# Fitting a nanobody to the strands and loops of a HicB-like antitoxin

This site asks a binder to satisfy two kinds of chemistry side by side. Aromatic rings and prolines offer a surface to shield from water, while nearby glutamates and exposed backbone groups need polar partners if they are covered. The target is a HicB-like antitoxin domain-containing protein from a toxin-antitoxin system, and the binder is a nanobody. Every structure and binding outcome here is computed, and none is measured.

Target sequence: MKKDYYVYPAILEKSSDGYGIYFPDLPGCISFADTQEDALKEGREALGLHLSGIEEDNDSIPNPTPIEHIKLEQGEYAILIDVWMPPLRRKDTTVYKRKNVTLPSWLEEYASKQDVNFSEILAKALKQHLGLKDKKNTP

Starting nanobody: QLQLVESGGGLVQAGGSMRLSCAASGTLEIVSMGWHRQAPGKQRELVAKILGYLTRYDDSVKGRFTISRDNTKNTVYLQMNSLKVEDTAVYYCAARAWGDPPTTYWGQGTQVTVSS

The two are predicted to dock like this:
């Protein structure tokens, strides 16, 4: 059964040239960034992509090691990183679904008079709320 | 599962140079490699580490020591220049490998002695 939500421990390490972050349970799942914040973001993306690859290959997903069992070396820090999987499973093809929503009448009227695309705005707002990147901005 | 073989240690005059080598063999995928040292009566401490393209050095060796890795041989090197008496220690190669649980593997150590 595929899960939509995973949490794995990661090891974060700072060096003179940036940050490395890797997932002990997931061989090859490693990322790099210039800042702590970007390391978290890049690590979450790497986690999601790595798990998506395992799913596509129909392989079993390794169980996460409890964070208290991670053995750390000098300069290493353990953190938990979560990932929401559904957006990562549909990279190249988008299937649209209808959703019926109710809006205050005054808001609907103003939006309609400005010829607003409700679906586009709603999708953008949901992506921002969920912390997802907009791939349409990348060439 | 992972074996580490160090070479290159010995006696050197202060101000001199020395290069340590460590070759890794086995089937485990390696996350990072590095060097630690332990002076008599002291705790083992990190000297240098390489993780992908990122390097990290203890402040006491910055500018004097250089870590590098040969990707084709699973070998890590430590070039030690401008050696000081306080660099005297047993130097251990270390490799961190993916596993369940993730594990650090250690070499047997090689003595580096810097005389004045």
């Amino acid at each position: 059964m595929k899960k939509d939500y995973y949490v794995y421990p990661a090891i974060l390490e700072k060096s003179s040239d940036g940050y490395g972050i890797y997932f002990p349970d997931l061989p090859g799942c490693i990322s790099f960034a210039d800042t702590q914040e970007d390391a978290l973001k890049e690590g979450r993306e790497a986690l999601g992509l790595h798990l998506s690859g395992i799913e596509e290959d129909n392989d079993s997903i390794p169980n996460p090691t409890p964070i208290e069992h991670i053995k750390l070396e000098q300069g290493e820090y353990a953190i938990l990183i979560d990932v929401w999987m559904p957006p990562l499973r549909r990279k190249d093809t988008t299937v649209y679904k209808r959703k019926n929503v109710t809006l205050p009448s005054w808001l609907e009227e103003y939006a309609s008079k400005q010829d607003v695309n409700f679906s586009e705005i709603l999708a953008k707002a949901l992506k921002q709320h969920l912390g997802l990147k907009d791939k349409k901005n990348t060439p | 599962q992972l074996q580490l073989v160090e070479s290159g240690g010995g006696l050197v005059q202060a101000g001199g140079s020395m290069r340590l080598s460590c070759a890794a063999s086995g089937t485990l995928e390696i996350v990072s490699m590095g060097w630690h040292r332990q002076a008599p009566g002291k705790q083992r401490e990190l000297v240098a580490k390489i993780l992908g393209y990122l390097t990290r050095y203890d402040d006491s060796v910055k500018g004097r020591f250089t870590i590098s890795r040969d990707n084709t041989k699973n070998t890590v090197y430590l070039q030690m220049n401008s050696l000081k008496v306080e660099d005297t220690a047993v130097y251990y190669c270390a490799a961190r490998a993916w596993g369940d649980p993730p594990t650090t593997y250690w070499g047997q150590g090689t003595q580096v002695t810097v005389s004045s």

Residues are numbered sequentially along each chain, without an antibody numbering scheme. Each variant is made from and compared with the template, meaning the best design so far.

## CDR3 and CDR2 at the polar surface

What happens when Arg96→Lys exchanges one positive side chain for another in CDR3?

Prediction: The variant ranks worse and is set aside. Arg96 hydrogen-bonds to target Tyr22 and the Lys71 backbone, lies against Glu73 and forms a salt bridge with Glu76. The lysine variant cannot be placed reliably, which suggests that charge alone does not replace arginine's branched hydrogen-bonding group in this template.

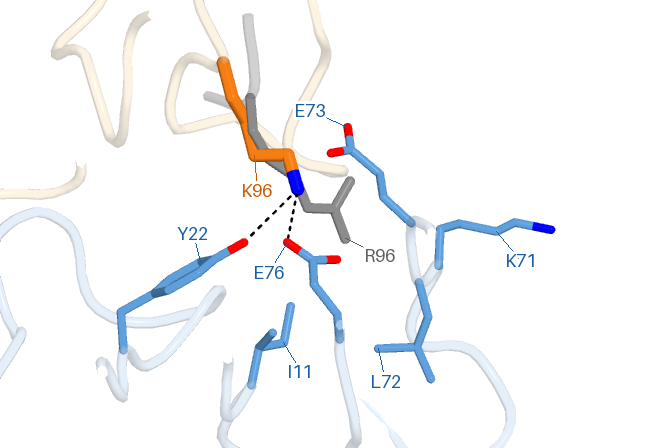
Arg96→Lys is shown with the old side chain in gray, the new one in orange, and target residues including Tyr22, Lys71 and Glu76 in blue. Only one of the repeated predictions is pictured each time, with dashes for its possible hydrogen bonds; some don't hold up in repeat predictions, and the text doesn't count them.

How does Tyr53→Arg, from aromatic to charged, fare in CDR2?

Prediction: Predicted affinity holds about level, and the template keeps tyrosine. Contact with target Phe32 gives way to a hydrogen bond with the Asp17 backbone, so one interaction may compensate for the other.

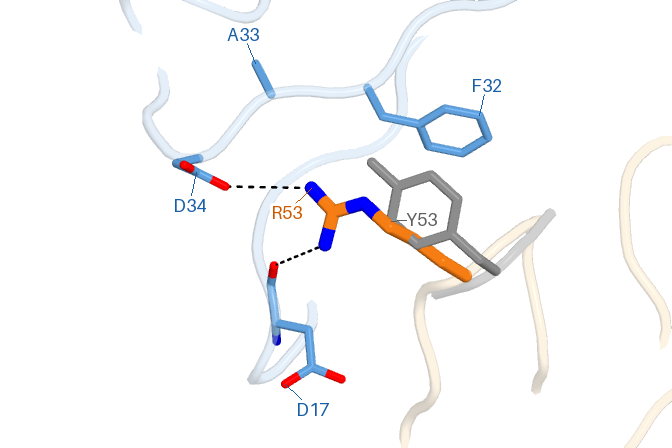
Tyr53→Arg appears beside target Asp17 and Phe32.

What does the shorter, neutral side chain of Arg56→Thr do in CDR2?

Prediction: The ranking is about the same, so Arg56 stays. Arginine pairs with target Glu13, rests on Ser15 and hydrogen-bonds to the Gln74 backbone, whereas threonine only grazes Lys14, Ser15 and Ser16. A new hydrogen bond from binder Asp100 to target Thr65 may offset the loss, or the arginine contacts may be worth little.

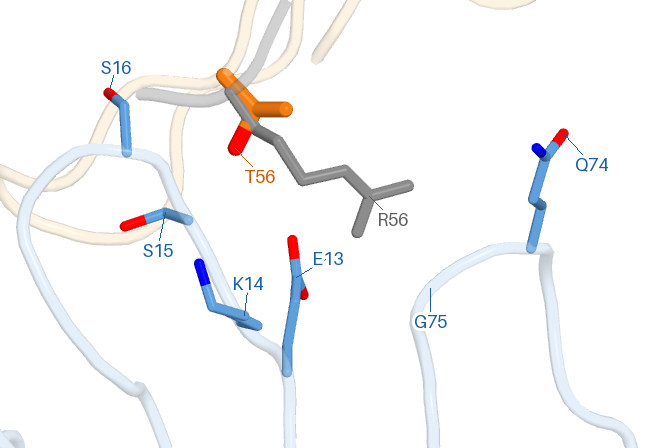
Arg56→Thr is drawn with target Glu13 through Ser16 and Gln74.

## The nonpolar patch and neighboring CDR2

What follows from Trp98→Ile, which puts a smaller hydrophobic residue in CDR3?

Prediction: Predicted binding is far weaker, and tryptophan is retained. Its indole covers target Tyr22, Pro24, Pro27, Gly28 and Ile30, and the residue hydrogen-bonds to the backbone of Phe23 and Leu26. Isoleucine yields no dependable binding geometry, plausibly because it has neither the broad face nor the ring NH.

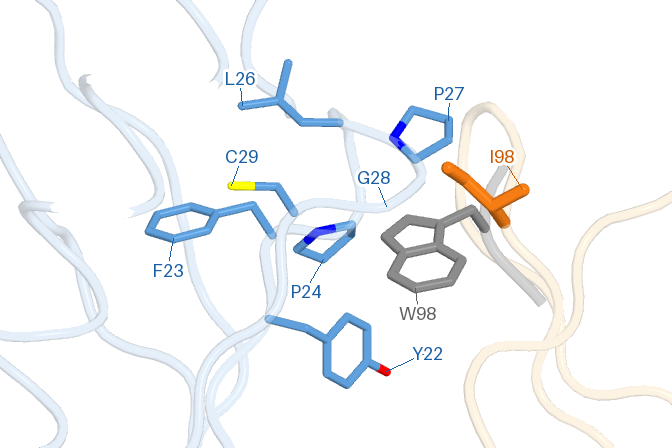
Trp98→Ile, laid onto the earlier design's pose, is shown near target Tyr22, Pro24 and Pro27.

And Trp98→Val at the same position?

Prediction: The calculation disfavors it, leaving the template unchanged. The model finds no trustworthy placement for this variant. Valine is probably too small to span the target surface that tryptophan covers from Tyr22 to Ile30.

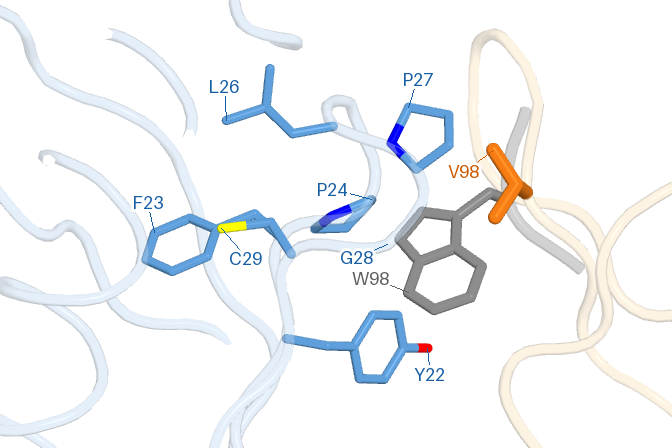
Trp98→Val, laid onto the earlier design's pose, appears with target Tyr22, Pro24 and Gly28.

How does CDR2 respond to an aromatic ring from Leu51→Tyr?

Prediction: Predicted affinity falls sharply, so Leu51 remains. Leucine fits against Gly20, Ile30 and Phe32 on the target's strands, while the tyrosine complex is too uncertain to read. A longer, rigid side chain with a polar tip may not fit this nonpolar space.

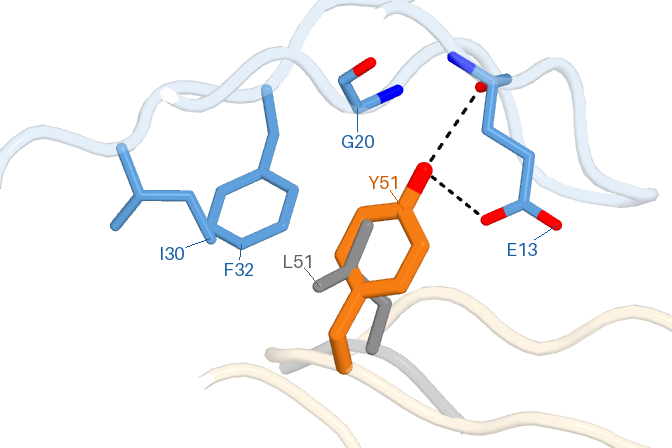
Leu51→Tyr is shown among target Glu13, Gly20, Ile30 and Phe32.

What is the effect of removing a CDR2 ring with Tyr53→Val?

Prediction: The calculation has no real preference, and the template stands. Valine only brushes target Phe32, against which tyrosine rests. Since arginine is also tolerated here, the aromatic contact seems to contribute little.

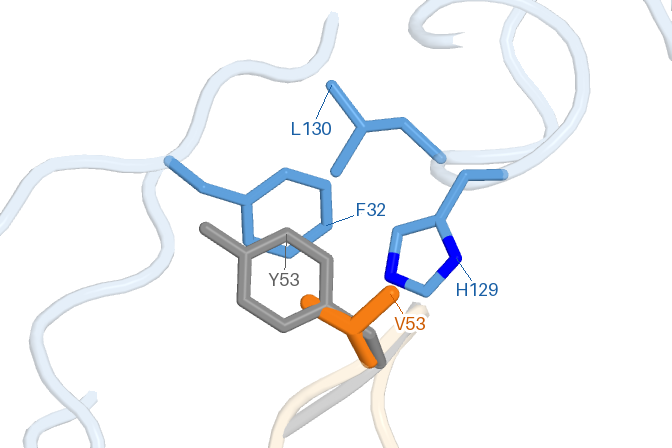
Tyr53→Val is drawn near target Phe32, His129 and Leu130, with the old binder laid onto the new pose.

What about adding a ring nearby with Arg56→Trp?

Prediction: This variant ranks worse and is dropped. The salt bridge to target Glu13 and the hydrogen bond to Gln74 disappear, leaving glancing contact with Lys14 and Gln74. Threonine gives up the same bonds without a penalty, so the cost may come from bulk that finds no useful fit.

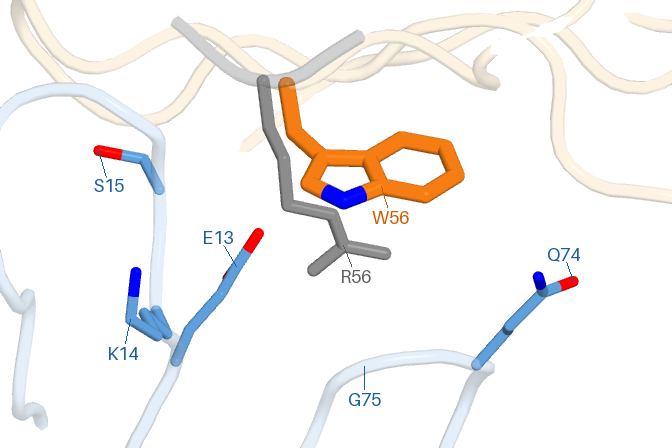
Arg56→Trp appears with target Glu13, Lys14 and Gln74.

## CDR3 beside the target's Lys71 loop

How does the polar exchange Thr103→Asn in CDR3 rank?

Prediction: It ranks better and becomes the template. Neither residue makes a persistent contact with the target, so the contacts do not explain the gain. An effect on the shape of CDR3 is one possibility.

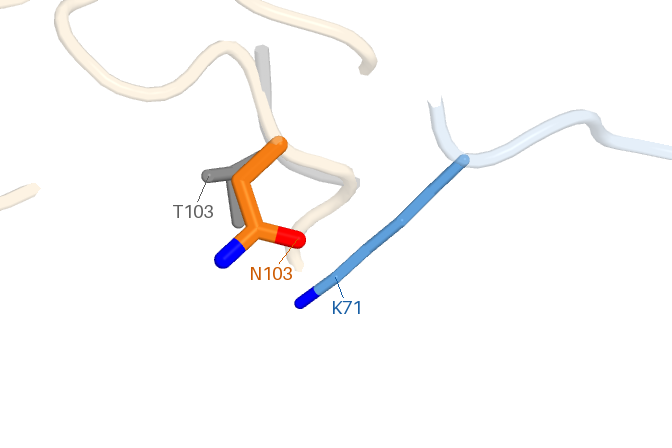
Thr103→Asn is shown near target Lys71.

With Asn103 in place, what does Pro102→Ala do next door?

Prediction: Predicted affinity rises, and Ala102 joins Asn103 in the template. Proline rests on target Pro24, whereas alanine only skims His69 and Lys71. Elsewhere, binder Leu51 gains contact with target Tyr22, and binder Trp98 with Phe23 and Cys29. Trp98 also loses its hydrogen bonds to the target backbone, and Arg96 its bond to Tyr22. Releasing proline's constraint may let the interface settle into closer nonpolar contact.

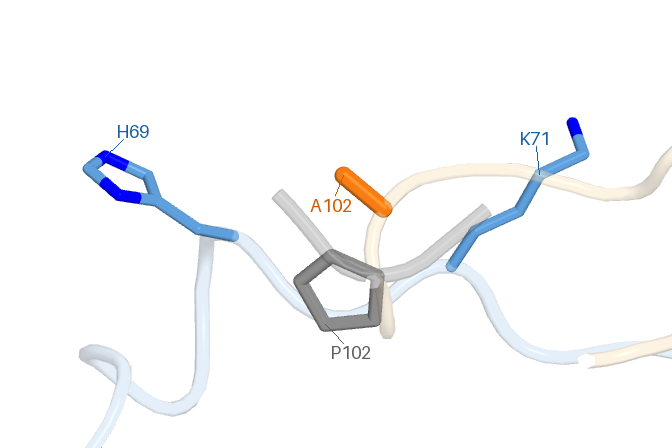
Pro102→Ala is drawn with target His69 and Lys71, the old binder laid onto the new pose.

How does Arg96→Lys behave in this altered CDR3?

Prediction: Predicted binding is essentially unchanged, and arginine stays. Lysine preserves the hydrogen bond to the target Lys71 backbone but lacks the salt bridges to Glu73 and Glu76, and binder Leu51 loses contact with target Gly20. The same substitution is disfavored in the starting design, so the need for arginine appears to depend on the surrounding loop.

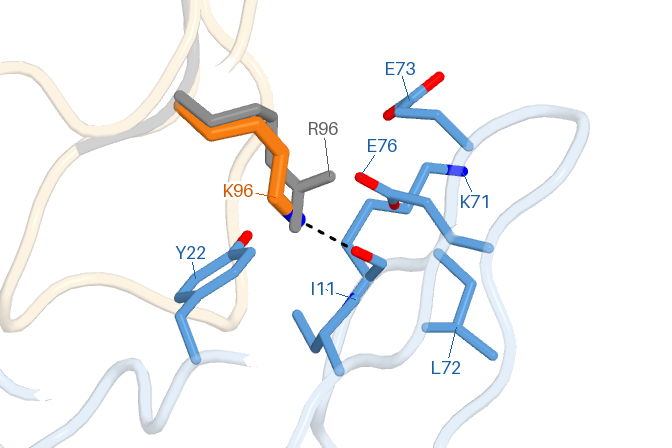
Arg96→Lys appears among target Tyr22, Lys71, Glu73 and Glu76.

What happens when Asn103→Gly removes that CDR3 side chain?

Prediction: The variant is disfavored by the calculation, so Asn103 is kept. Both residues make only marginal contact with target Lys71, but binder Leu51 no longer meets target Tyr22. Glycine's flexibility may loosen the loop and shift contacts some distance away.

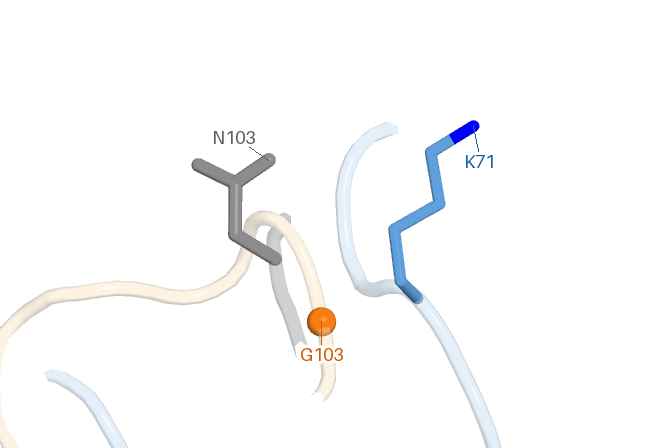
Asn103→Gly is shown beside target Lys71.

## Around target Tyr22 and Glu13

What comes of enlarging a CDR1 side chain with Val31→Trp?

Prediction: The variant ranks far worse and is not carried forward. Tryptophan keeps valine's contact with target Tyr22 and also reaches Ile11. However, binder Leu51, Leu54 and Arg56 lose their respective contacts with target Gly20, Tyr19 and Ser15. The large ring seems to gain local surface at the price of displacing CDR2.

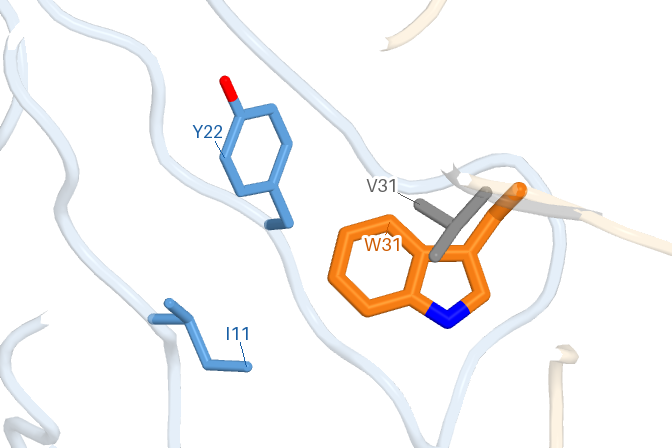
Val31→Trp is drawn with target Ile11 and Tyr22.

How does Trp98→Val fare now that CDR3 carries Ala102/Asn103?

Prediction: Predicted affinity falls steeply, and Trp98 stays. Here tryptophan lies across target Tyr22 to Pro24 and Leu26 to Cys29, and valine again gives no reliable complex. This template already lacks Trp98's hydrogen bonds to the target backbone, which points to the ring's size and shape as the likely requirement.

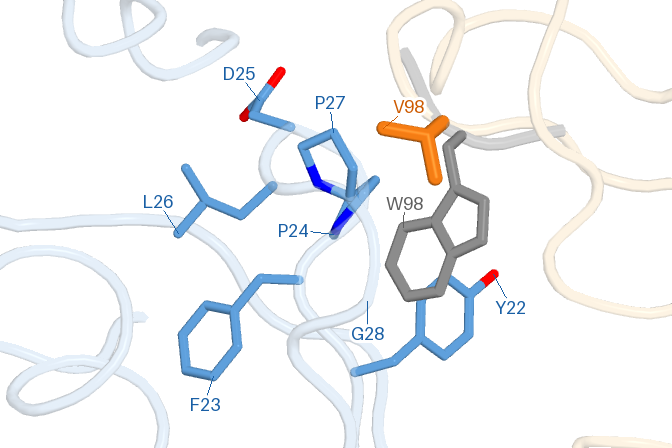
Trp98→Val appears against target Tyr22 through Gly28.

What does Lys49→Asn, from a positive charge to a short amide, do in CDR2?

Prediction: Predicted binding is stronger, and Asn49 enters the template. Lysine's salt bridges with target Glu13 and Glu76 are replaced by a hydrogen bond to Glu13. Binder framework residue Leu46 now meets target Gln74 and forms a backbone hydrogen bond with it, while binder Arg96 loses its contact and salt bridge with Glu73. A neutral amide may cost less to remove from water, and its shorter reach may let the framework approach.

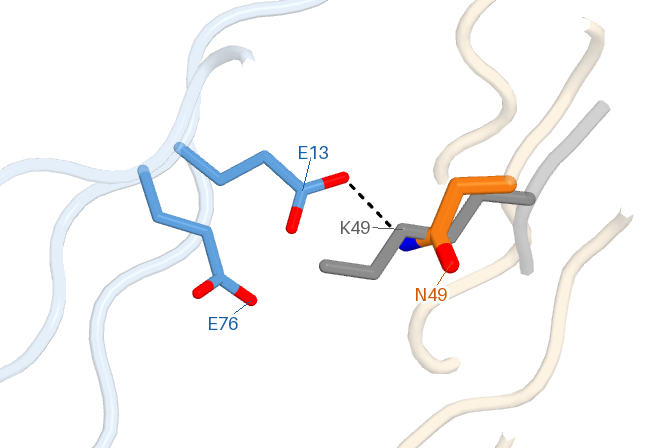
Lys49→Asn is shown with target Glu13 and Glu76.

## CDR3 near target Pro24 and His69

What is the result of Pro101→Phe in CDR3?

Prediction: The calculation strongly disfavors it, so proline remains. Pro101 nestles among target Pro24, Thr65 and Ile70, and its backbone hydrogen-bonds to that of Lys71. Phenylalanine touches Pro24 and Asp25 but gives up the rest, probably because it is too large for the same niche. A new contact between binder Trp106 and target Glu73 does not make up the difference.

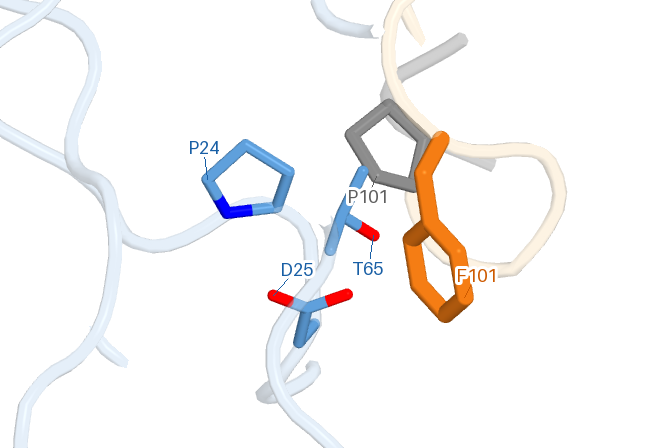
Pro101→Phe is drawn near target Pro24, Asp25 and Thr65, with the old binder laid onto the new pose.

And Pro101→Thr, which is closer in size?

Prediction: Predicted binding is weaker, and the template is unchanged. Threonine retains the contacts with target Pro24, Thr65 and Ile70 and the backbone bond to Lys71, so these do not account for the result. Proline's ring may help by holding the loop in shape.

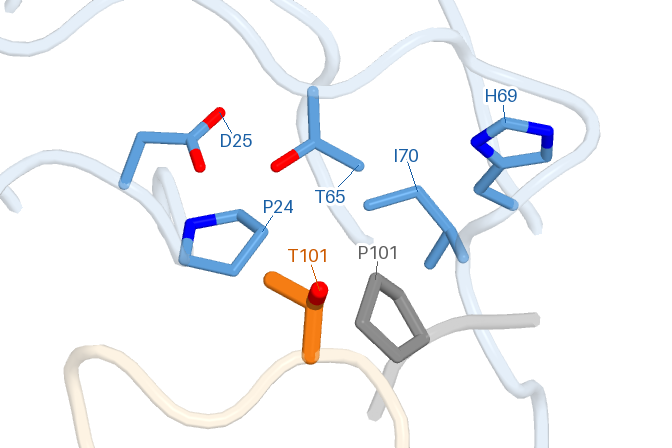
Pro101→Thr appears among target Pro24, Thr65 and Ile70.

How does a negative charge from Ala102→Glu affect this part of CDR3?

Prediction: The variant ranks about level with the template, which keeps alanine. Glutamate rests against target His69, where alanine makes only faint contact with His69 and Lys71. The added contact brings no evident predicted benefit.

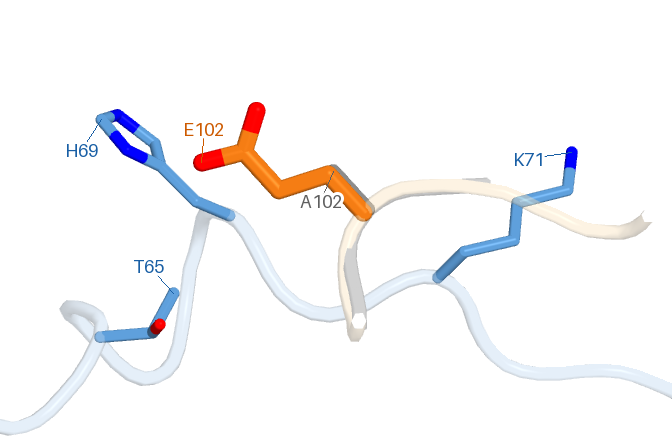
Ala102→Glu is shown near target Thr65, His69 and Lys71.

## The whole interface

The best design overall carries Lys49→Asn/Pro102→Ala/Thr103→Asn. It ranks far better than the starting nanobody, and its interface is predicted with confidence.

Final nanobody: QLQLVESGGGLVQAGGSMRLSCAASGTLEIVSMGWHRQAPGKQRELVANILGYLTRYDDSVKGRFTISRDNTKNTVYLQMNSLKVEDTAVYYCAARAWGDPANTYWGQGTQVTVSS

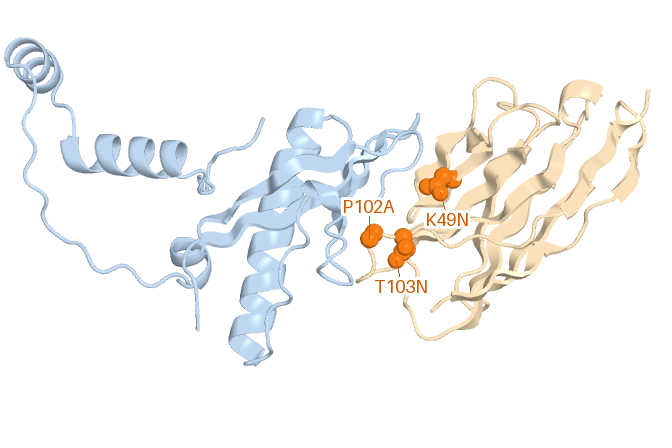
The final complex shows the target in pale blue and the binder in pale orange, with side chains that differ from the start as orange spheres.

What does this target want from a binder?

The predictions favor a broad tryptophan at binder position 98 over the target's Tyr22 to Ile30 stretch, supported by modestly sized aliphatic residues, Val31 and Leu51, against the strands. In CDR3 they favor proline at 101, where the backbone pairs with target Lys71, alanine or glutamate at 102, and asparagine at 103. Facing target Glu13, they prefer neutral Asn49 to lysine despite the acidic surroundings.

Position 53 tolerates arginine or valine, and position 56 tolerates threonine. Arginine is the safer choice at 96, since lysine matches it only in the altered loop. The calculations argue against shrinking Trp98, placing glycine at 103 or threonine at 101, and introducing bulky aromatic rings at 31, 51, 56 or 101.